User: The target is an SprT-like domain-containing protein.

Target sequence: MFDCMNTNTSIDLEILELQHQVELCFELAETFFNHKFQPSHCNFKQKGRAAGTAHLQKNELRFNHFMYQQDPVEFLNTVVPHEVAHIIVYQIYGTSVRPHGKEWQAVMKKVYQLSPNRTHTFDLPPTKNSYLYACTCRQHEFTKRRHSRAQKGVEYICKQCHSCLTFIKDMHQTESATSNDM

Starting nanobody, numbered sequentially: QVQLVESGGGLVQPGGSLRLSCAASGFTFNEYAMNWVRQPPGKGLEWVSAITRSGSYTYYADSVEGRFTIIRDNDKKMVYLQMTSLKTEDTAVYYCARVDFSGGRRRSFSIDPEGQGTQVTVSS

Folding the sequences together gives this model.
Amino acid sequence: MFDCMNTNTSIDLEILELQHQVELCFELAETFFNHKFQPSHCNFKQKGRAAGTAHLQKNELRFNHFMYQQDPVEFLNTVVPHEVAHIIVYQIYGTSVRPHGKEWQAVMKKVYQLSPNRTHTFDLPPTKNSYLYACTCRQHEFTKRRHSRAQKGVEYICKQCHSCLTFIKDMHQTESATSNDM
Amino acid sequence: QVQLVESGGGLVQPGGSLRLSCAASGFTFNEYAMNWVRQPPGKGLEWVSAITRSGSYTYYADSVEGRFTIIRDNDKKMVYLQMTSLKTEDTAVYYCARVDFSGGRRRSFSIDPEGQGTQVTVSS
Repeated sequence: MFDCMNTNTSIDLEILELQHQVELCFELAETFFNHKFQPSHCNFKQKGRAAGTAHLQKNELRFNHFMYQQDPVEFLNTVVPHEVAHIIVYQIYGTSVRPHGKEWQAVMKKVYQLSPNRTHTFDLPPTKNSYLYACTCRQHEFTKRRHSRAQKGVEYICKQCHSCLTFIKDMHQTESATSNDM
Repeated sequence: QVQLVESGGGLVQPGGSLRLSCAASGFTFNEYAMNWVRQPPGKGLEWVSAITRSGSYTYYADSVEGRFTIIRDNDKKMVYLQMTSLKTEDTAVYYCARVDFSGGRRRSFSIDPEGQGTQVTVSS
């Protein structure tokens, strides 16, 4: 085991581990469906609140490096099959089915032996803007200062739709983002 | 008994090309991702390249990307490293190695040489 040199925990080796798990997930699906799939390429391009995303037409899986590093074993065993299942459903059924519908749920349960949950429990990365507000057209992230002023009665108006902004949630909570809604 | 036998090394001028081979036996070859690692004179081991079990995806250290190509043939149980535009910095003993991800356990990757390696010398 080469722990003493410049390669053992590099991001390249982490990507290789993810790609290995992706290929295992595809092989399980190939056996189950008796169908040859084109394994997806994966990377660490996923940022923000999602653990991963499946980019169906590119045959690409984007994974969140920050969340992977928190618990690589849990990530490999839950997030990777979750995203591969979207690719499997796409390659079998095309775009005519719901992303987390019965087909996806069946792949999760029958191929991967996993509960078909849409969410994960990884901590989110810290953000500068800690409080979520919304108007009728979009969401806005407020700083602590803006949030405090809003709670004291300062009214904030969206420049696009001119609706008042209303408080949704404190983003410092341990609530995790959903993996994705594809 | 696991065996990895590297070959194809030699003396070459800068800018030259070589193709290394690795013959595998004694294990289920198509169940392992494979790597090339190298040991430059007087230094420790350095990861060079990796290829997935199926051969669908390849990975390269920054120092060799664009110059080296890893290939596998699962039917013949072979891994190859096609090297072009060789530099004096590429001088090393080259080994192929299996990658052991320890069943998805924590960050304990194992990339240990199991063969004698093959010497590549790039001299101006």

Expert: All structures and outcomes here are computed predictions, untested by experiment.

User: Does G104A make the binder less effective at binding the target?

Expert: No, it is predicted to be about equally effective. The binder's G104, in the CDR3 loop, only grazes the target's V73 and L76. The alanine variant cannot be placed reliably, so its contacts are unknown, but there seems to be little here to lose. The starting design remains the current lead.

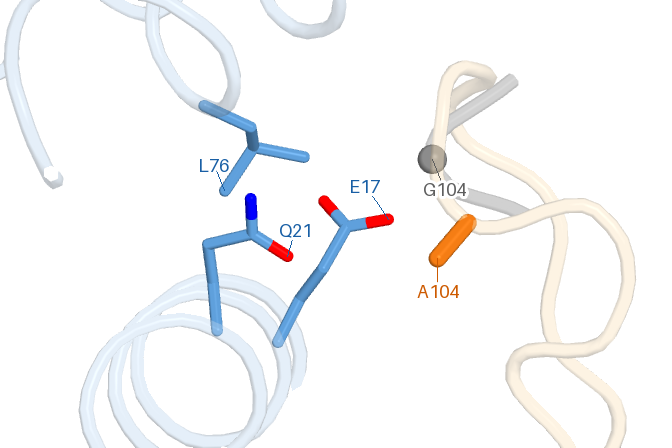
G104A near target E17, Q21 and L76, with the old side chain in gray, the new one in orange and target residues in blue. Only one of the repeated predictions is pictured each time, with dashes for its possible hydrogen bonds; the discussion ignores those that don't recur across predictions.

User: Would ordering S110G give me a better binder than I have now?

Expert: No, the prediction is an equivalent binder. Neither serine nor glycine at this CDR3 position keeps a consistent contact with the target, which probably makes the hydroxyl dispensable. The current lead keeps S110.

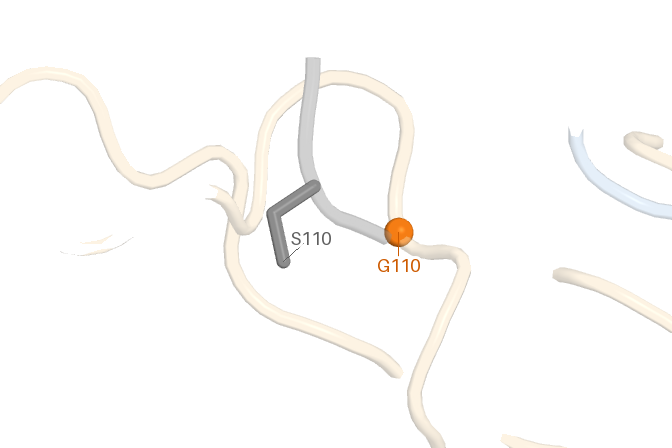
S110G, with the old binder overlaid on the new pose and no target residue close enough to draw.

User: What is the expected affinity change for the F109D variant?

Expert: A decrease is expected. In CDR3, F109 rests against the target's L13, while the aspartate variant has no dependable pose. The target helix there also carries E14 and E17, so an added negative charge may be repelled. F109 stays.

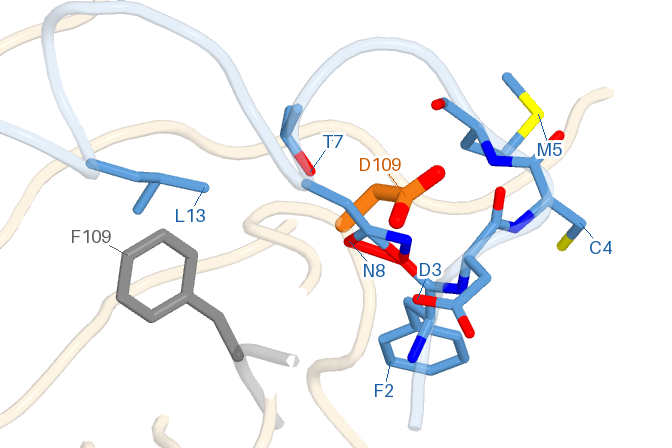
F109D overlaid on the earlier design's pose, with target residues including M5, T7 and L13.

User: Is this binder improved by T52R?

Expert: It appears not; predicted binding worsens. T52, in CDR2, fits against the target's Q19 and E23 and hydrogen-bonds to E23. Arginine might seem a natural partner for that glutamate, but its placement is uncertain. It is plausibly too long for a spot where a short side chain already reaches the target, and T52 is kept.

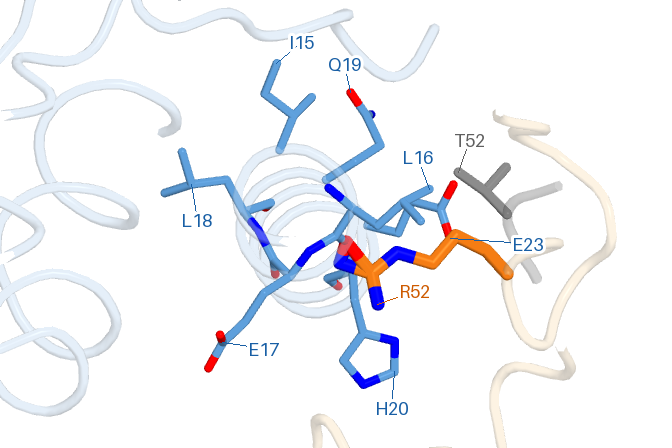
T52R beside target residues including Q19, H20 and E23.

User: Does F101M strengthen the binder's hold on the target?

Expert: No, modelled binding gets weaker. F101, in CDR3, lies across L16, E17 and H20 on the target helix. The methionine variant gives no trustworthy pose, but the result suggests that a flexible hydrophobic chain cannot replace the broad, flat ring. The mutation is dropped.

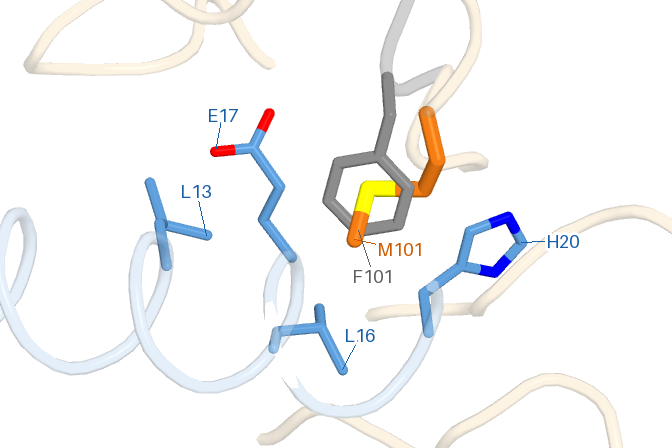
F101M with target L13, L16, E17 and H20.

User: Does Y57K render the binder less effective?

Expert: Yes, it is predicted to bind less effectively. Y57, in CDR2, sits against the target's Q19, S40 and H41 and hydrogen-bonds to the backbone of P39 and H41, spanning the helix and a neighboring segment. Where lysine would settle is unclear, but it probably cannot reproduce that mix of ring packing and hydrogen bonding. Y57 stays.

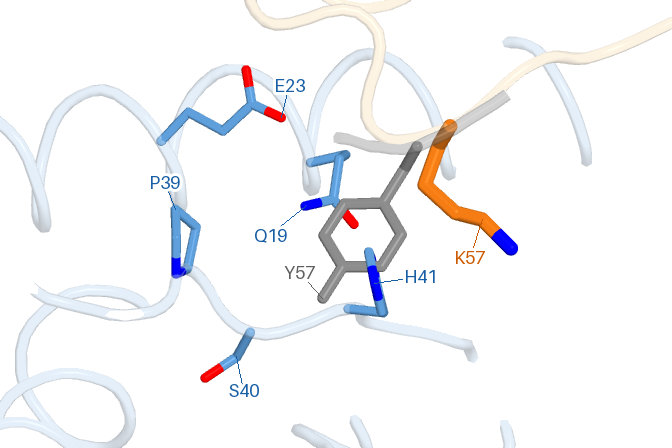
Y57K with target Q19, E23, P39, S40 and H41.

User: Would I get a better binder by ordering F101K?

Expert: No, a worse one is predicted. The binder again gives up the ring covering the target's L16, E17 and H20, and no reliable pose emerges. Any attraction between lysine and the target's E17 seems insufficient to repay the lost packing. The starting design is still the current lead.

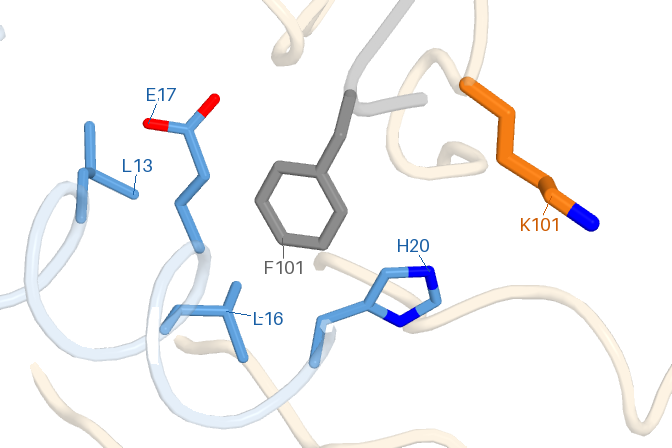
F101K with target L13, L16, E17 and H20.

User: How is affinity expected to change with S54R?

Expert: A large increase is predicted. S54, in CDR2, hydrogen-bonds to the target's E23. Arginine reaches farther along the helix, lying against the target's E27 and forming salt bridges with E27 and E30. Elsewhere, binder F109 gains contact with target E14, and binder V99 loses contact with target L16. Pairing a long, positive side chain with this acidic stretch is the likely source of the gain. The S54R variant becomes the current lead.

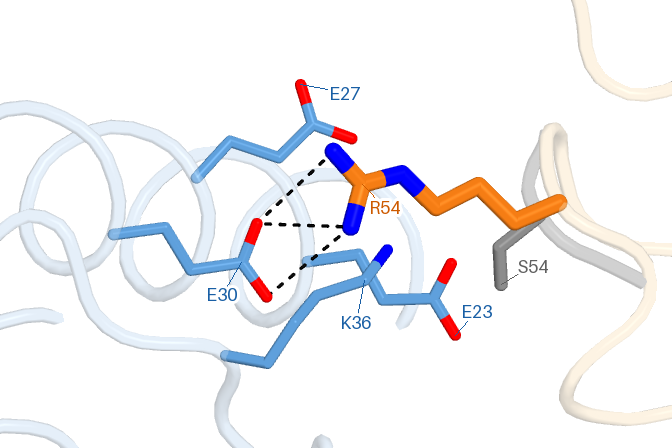
S54R with target E23, E27, E30 and K36.

User: Is the current lead improved by F109Y?

Expert: It appears not; predicted binding hardly changes. In this lead, F109 touches the target's T9, L13, E14 and E17. Tyrosine keeps only the L13 and E17 contacts, which suggests that the others contribute little. F109 is retained.

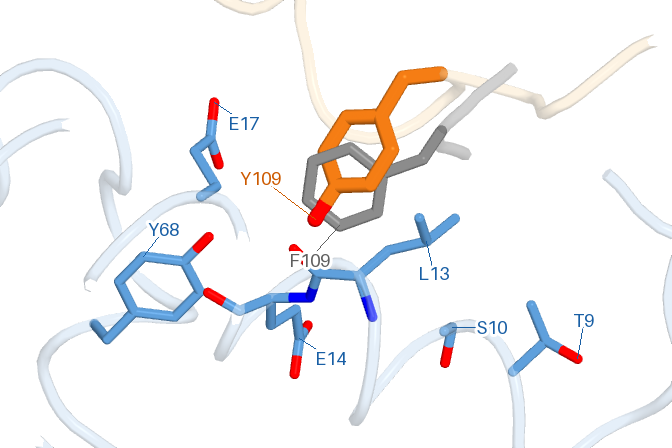
F109Y with target residues including T9, L13, E14 and E17.

User: Does A33V strengthen how the binder holds onto the target?

Expert: Yes, it strengthens predicted binding. A33, in CDR1, touches the target's L16. Valine keeps that contact and also reaches H20, one helical turn along, so its extra methyl groups probably fill a small gap against the helix. A33V joins S54R in the current lead.

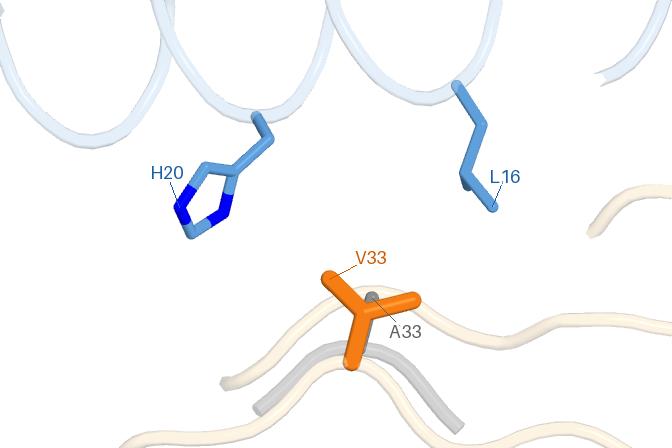
A33V with target L16 and H20.

User: Does F109R leave the binder less effective at binding?

Expert: No, it is about equally effective in the predictions. F109 now rests on the target's L13 and E17, whereas arginine forms a salt bridge with E17 and the binder shifts its pose. Charge pairing may make up for the lost packing, though the movement complicates that reading. The current lead is unchanged.

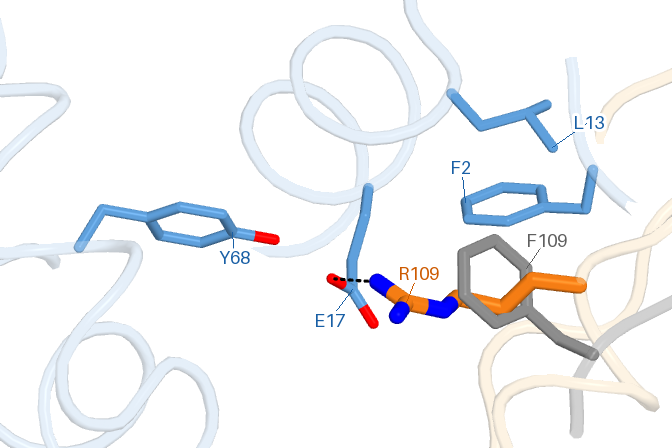
F109R with target F2, L13, E17 and Y68.

User: Would ordering Y59F give me a better binder?

Expert: No, expect an equivalent one. Y59, on the strand leading out of CDR2, lies against the target's I15, L16 and Q19 and hydrogen-bonds to Q19. Phenylalanine loses that bond but preserves the packing, so the ring appears to matter more than the hydroxyl. Y59 stays.

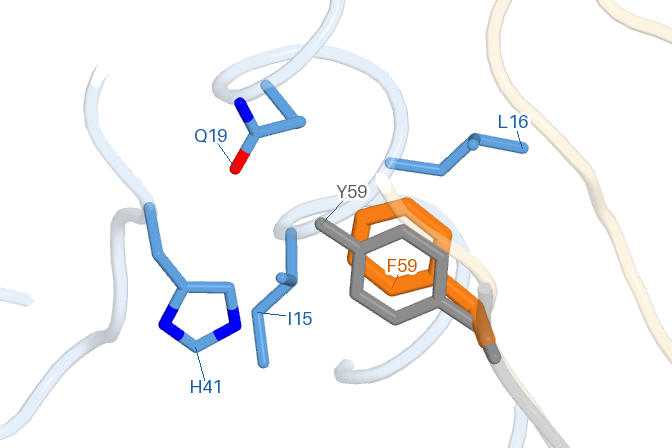
Y59F with target I15, L16, Q19 and H41.

User: What affinity change is expected for S56R?

Expert: A predicted decrease. S56, in CDR2, only brushes the target's E23 and P39, and arginine makes fuller contact with P39. These contacts do not explain the loss. One possibility is that another positive charge is unfavorable so close to the binder's own R53 and R54. The mutation is not carried forward.

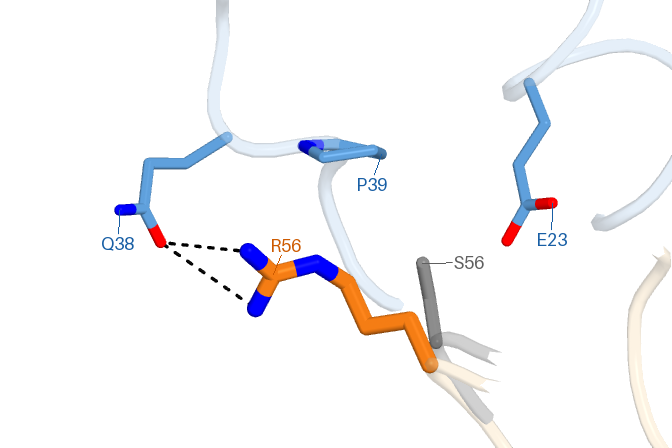
S56R with target E23, Q38 and P39.

User: Is the binder improved by V33L?

Expert: It appears not; computed binding is much the same. The binder's V33 meets the target's L16 and H20, while leucine meets only L16. Its added bulk may offset the missing H20 contact, but it brings no net benefit. The current lead keeps V33.

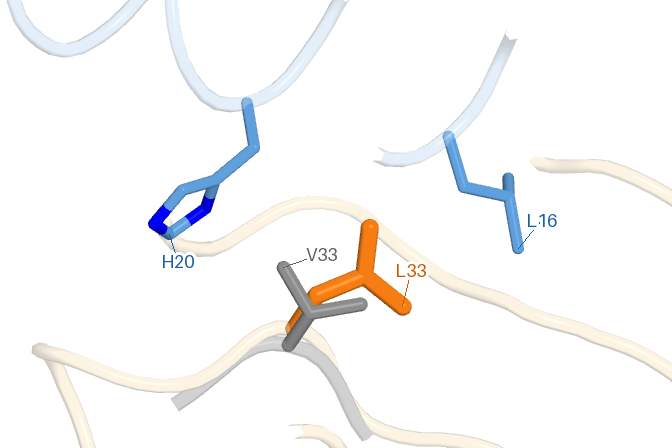
V33L with target L16 and H20.

User: Does S56Y tighten the binder's hold on the target?

Expert: Yes, modelled binding gets stronger. Where the binder's S56 only skims the target's E23 and P39, tyrosine settles against Q38 and P39 in a target loop. Aromatic rings often pack well on proline, and the broader contact plausibly accounts for the gain. S56Y joins A33V and S54R in the current lead.

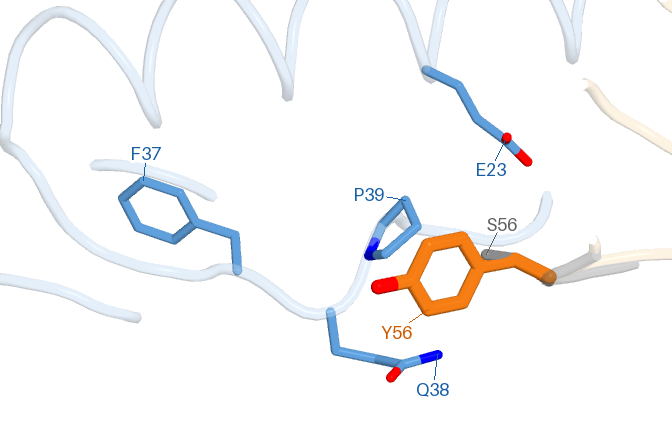
S56Y with target E23, F37, Q38 and P39.

User: Does F109K make the binder less effective?

Expert: No, it is predicted to be about as effective. The binder trades F109's packing against target L13 and E17 for a salt bridge from lysine to target E14, and its pose moves. As with arginine, a positive charge seems a fair exchange for the ring on this acidic surface. F109 stays.

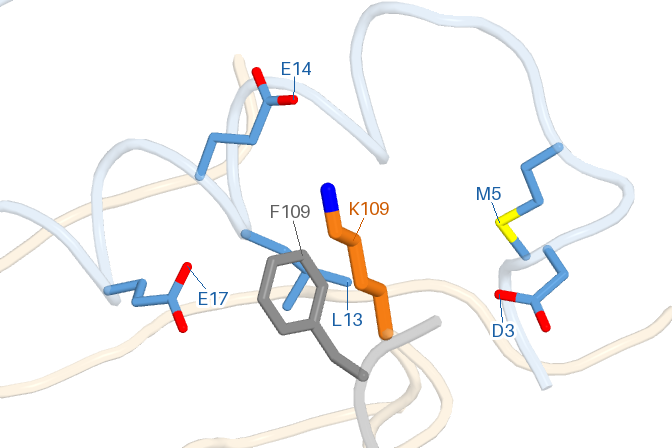
F109K with target D3, M5, L13, E14 and E17.

User: Would ordering S108T get me a better binder than the current lead?

Expert: No, the two are predicted to be equivalent. Neither serine nor threonine at this CDR3 position engages the target consistently in this design. The binder's framework residue W47 picks up a contact with target M5, without evident benefit. S108 is kept.

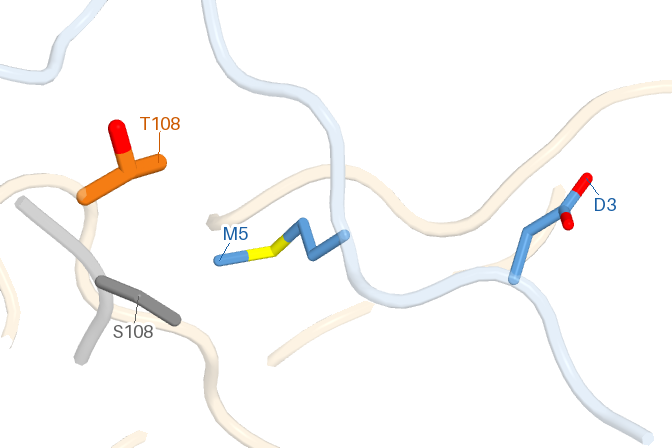
S108T with target D3 and M5.

User: What is the expected affinity change for F109Y, now that V33 and Y56 are in place?

Expert: None to speak of is predicted. Tyrosine preserves F109's contacts with the target's L13 and E17 and adds a hydrogen bond to E17. That bond may do little more than replace those both groups would make with water. The current lead stands.

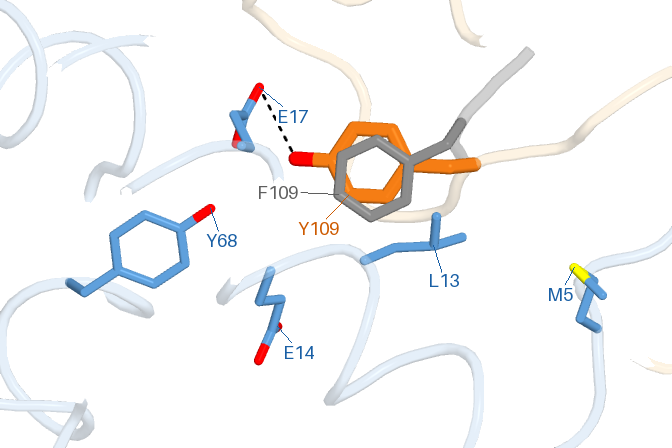
F109Y with target M5, L13, E14, E17 and Y68.

User: Which design comes out best overall, and what does this target want from a binder?

Expert: The best design carries A33V, S54R and S56Y. It is predicted to bind far better than the start, and its interface is modelled with confidence.

Final sequence: QVQLVESGGGLVQPGGSLRLSCAASGFTFNEYVMNWVRQPPGKGLEWVSAITRRGYYTYYADSVEGRFTIIRDNDKKMVYLQMTSLKTEDTAVYYCARVDFSGGRRRSFSIDPEGQGTQVTVSS

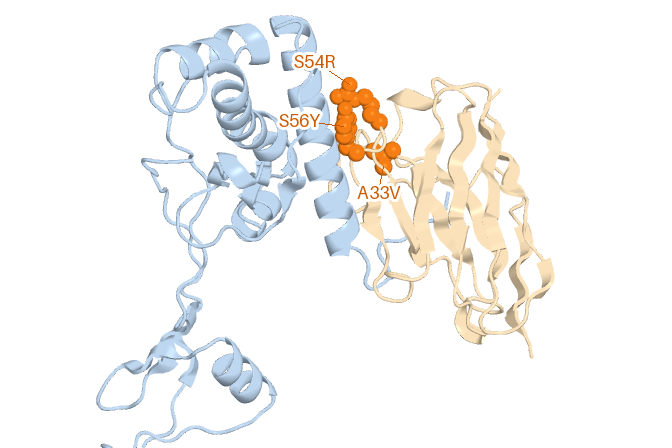
The whole final complex, with the target in pale blue, the binder in pale orange and the side chains from A33V, S54R and S56Y as orange spheres.

The predictions favor a binder that follows the target helix from D12 to E30 and matches its changing chemistry. Around the target's L13, L16 and H20, they favor hydrophobic packing, supplied by the binder's V33, A50, Y59, F101, F109 and I111, with W47 alongside on target T9 and D12. In the binder, position 101 prefers phenylalanine to methionine or lysine. Valine beats alanine at 33, with no further gain from leucine, and either tyrosine or phenylalanine serves at 59. Position 109 accepts an aromatic or a positive side chain.

Farther along, the helix presents a run of glutamates. Here the predictions favor the binder's short T52 hydrogen-bonding to target E23, R53 pairing with target E27, and R54, the source of the largest gain, pairing with target E27 and E30. Beside the helix, the target segment from Q38 to H41 suits the binder's aromatic Y56 and Y57, with Y57 also bonding to its backbone.

The predictions argue against aspartate at binder position 109, against losing the rings at 57 and 101, and against arginine at 52 or 56. Although the site is acidic, added positive charge improves predicted binding only at 54, where the side chain appears to have both the room and the reach to meet the target's glutamates.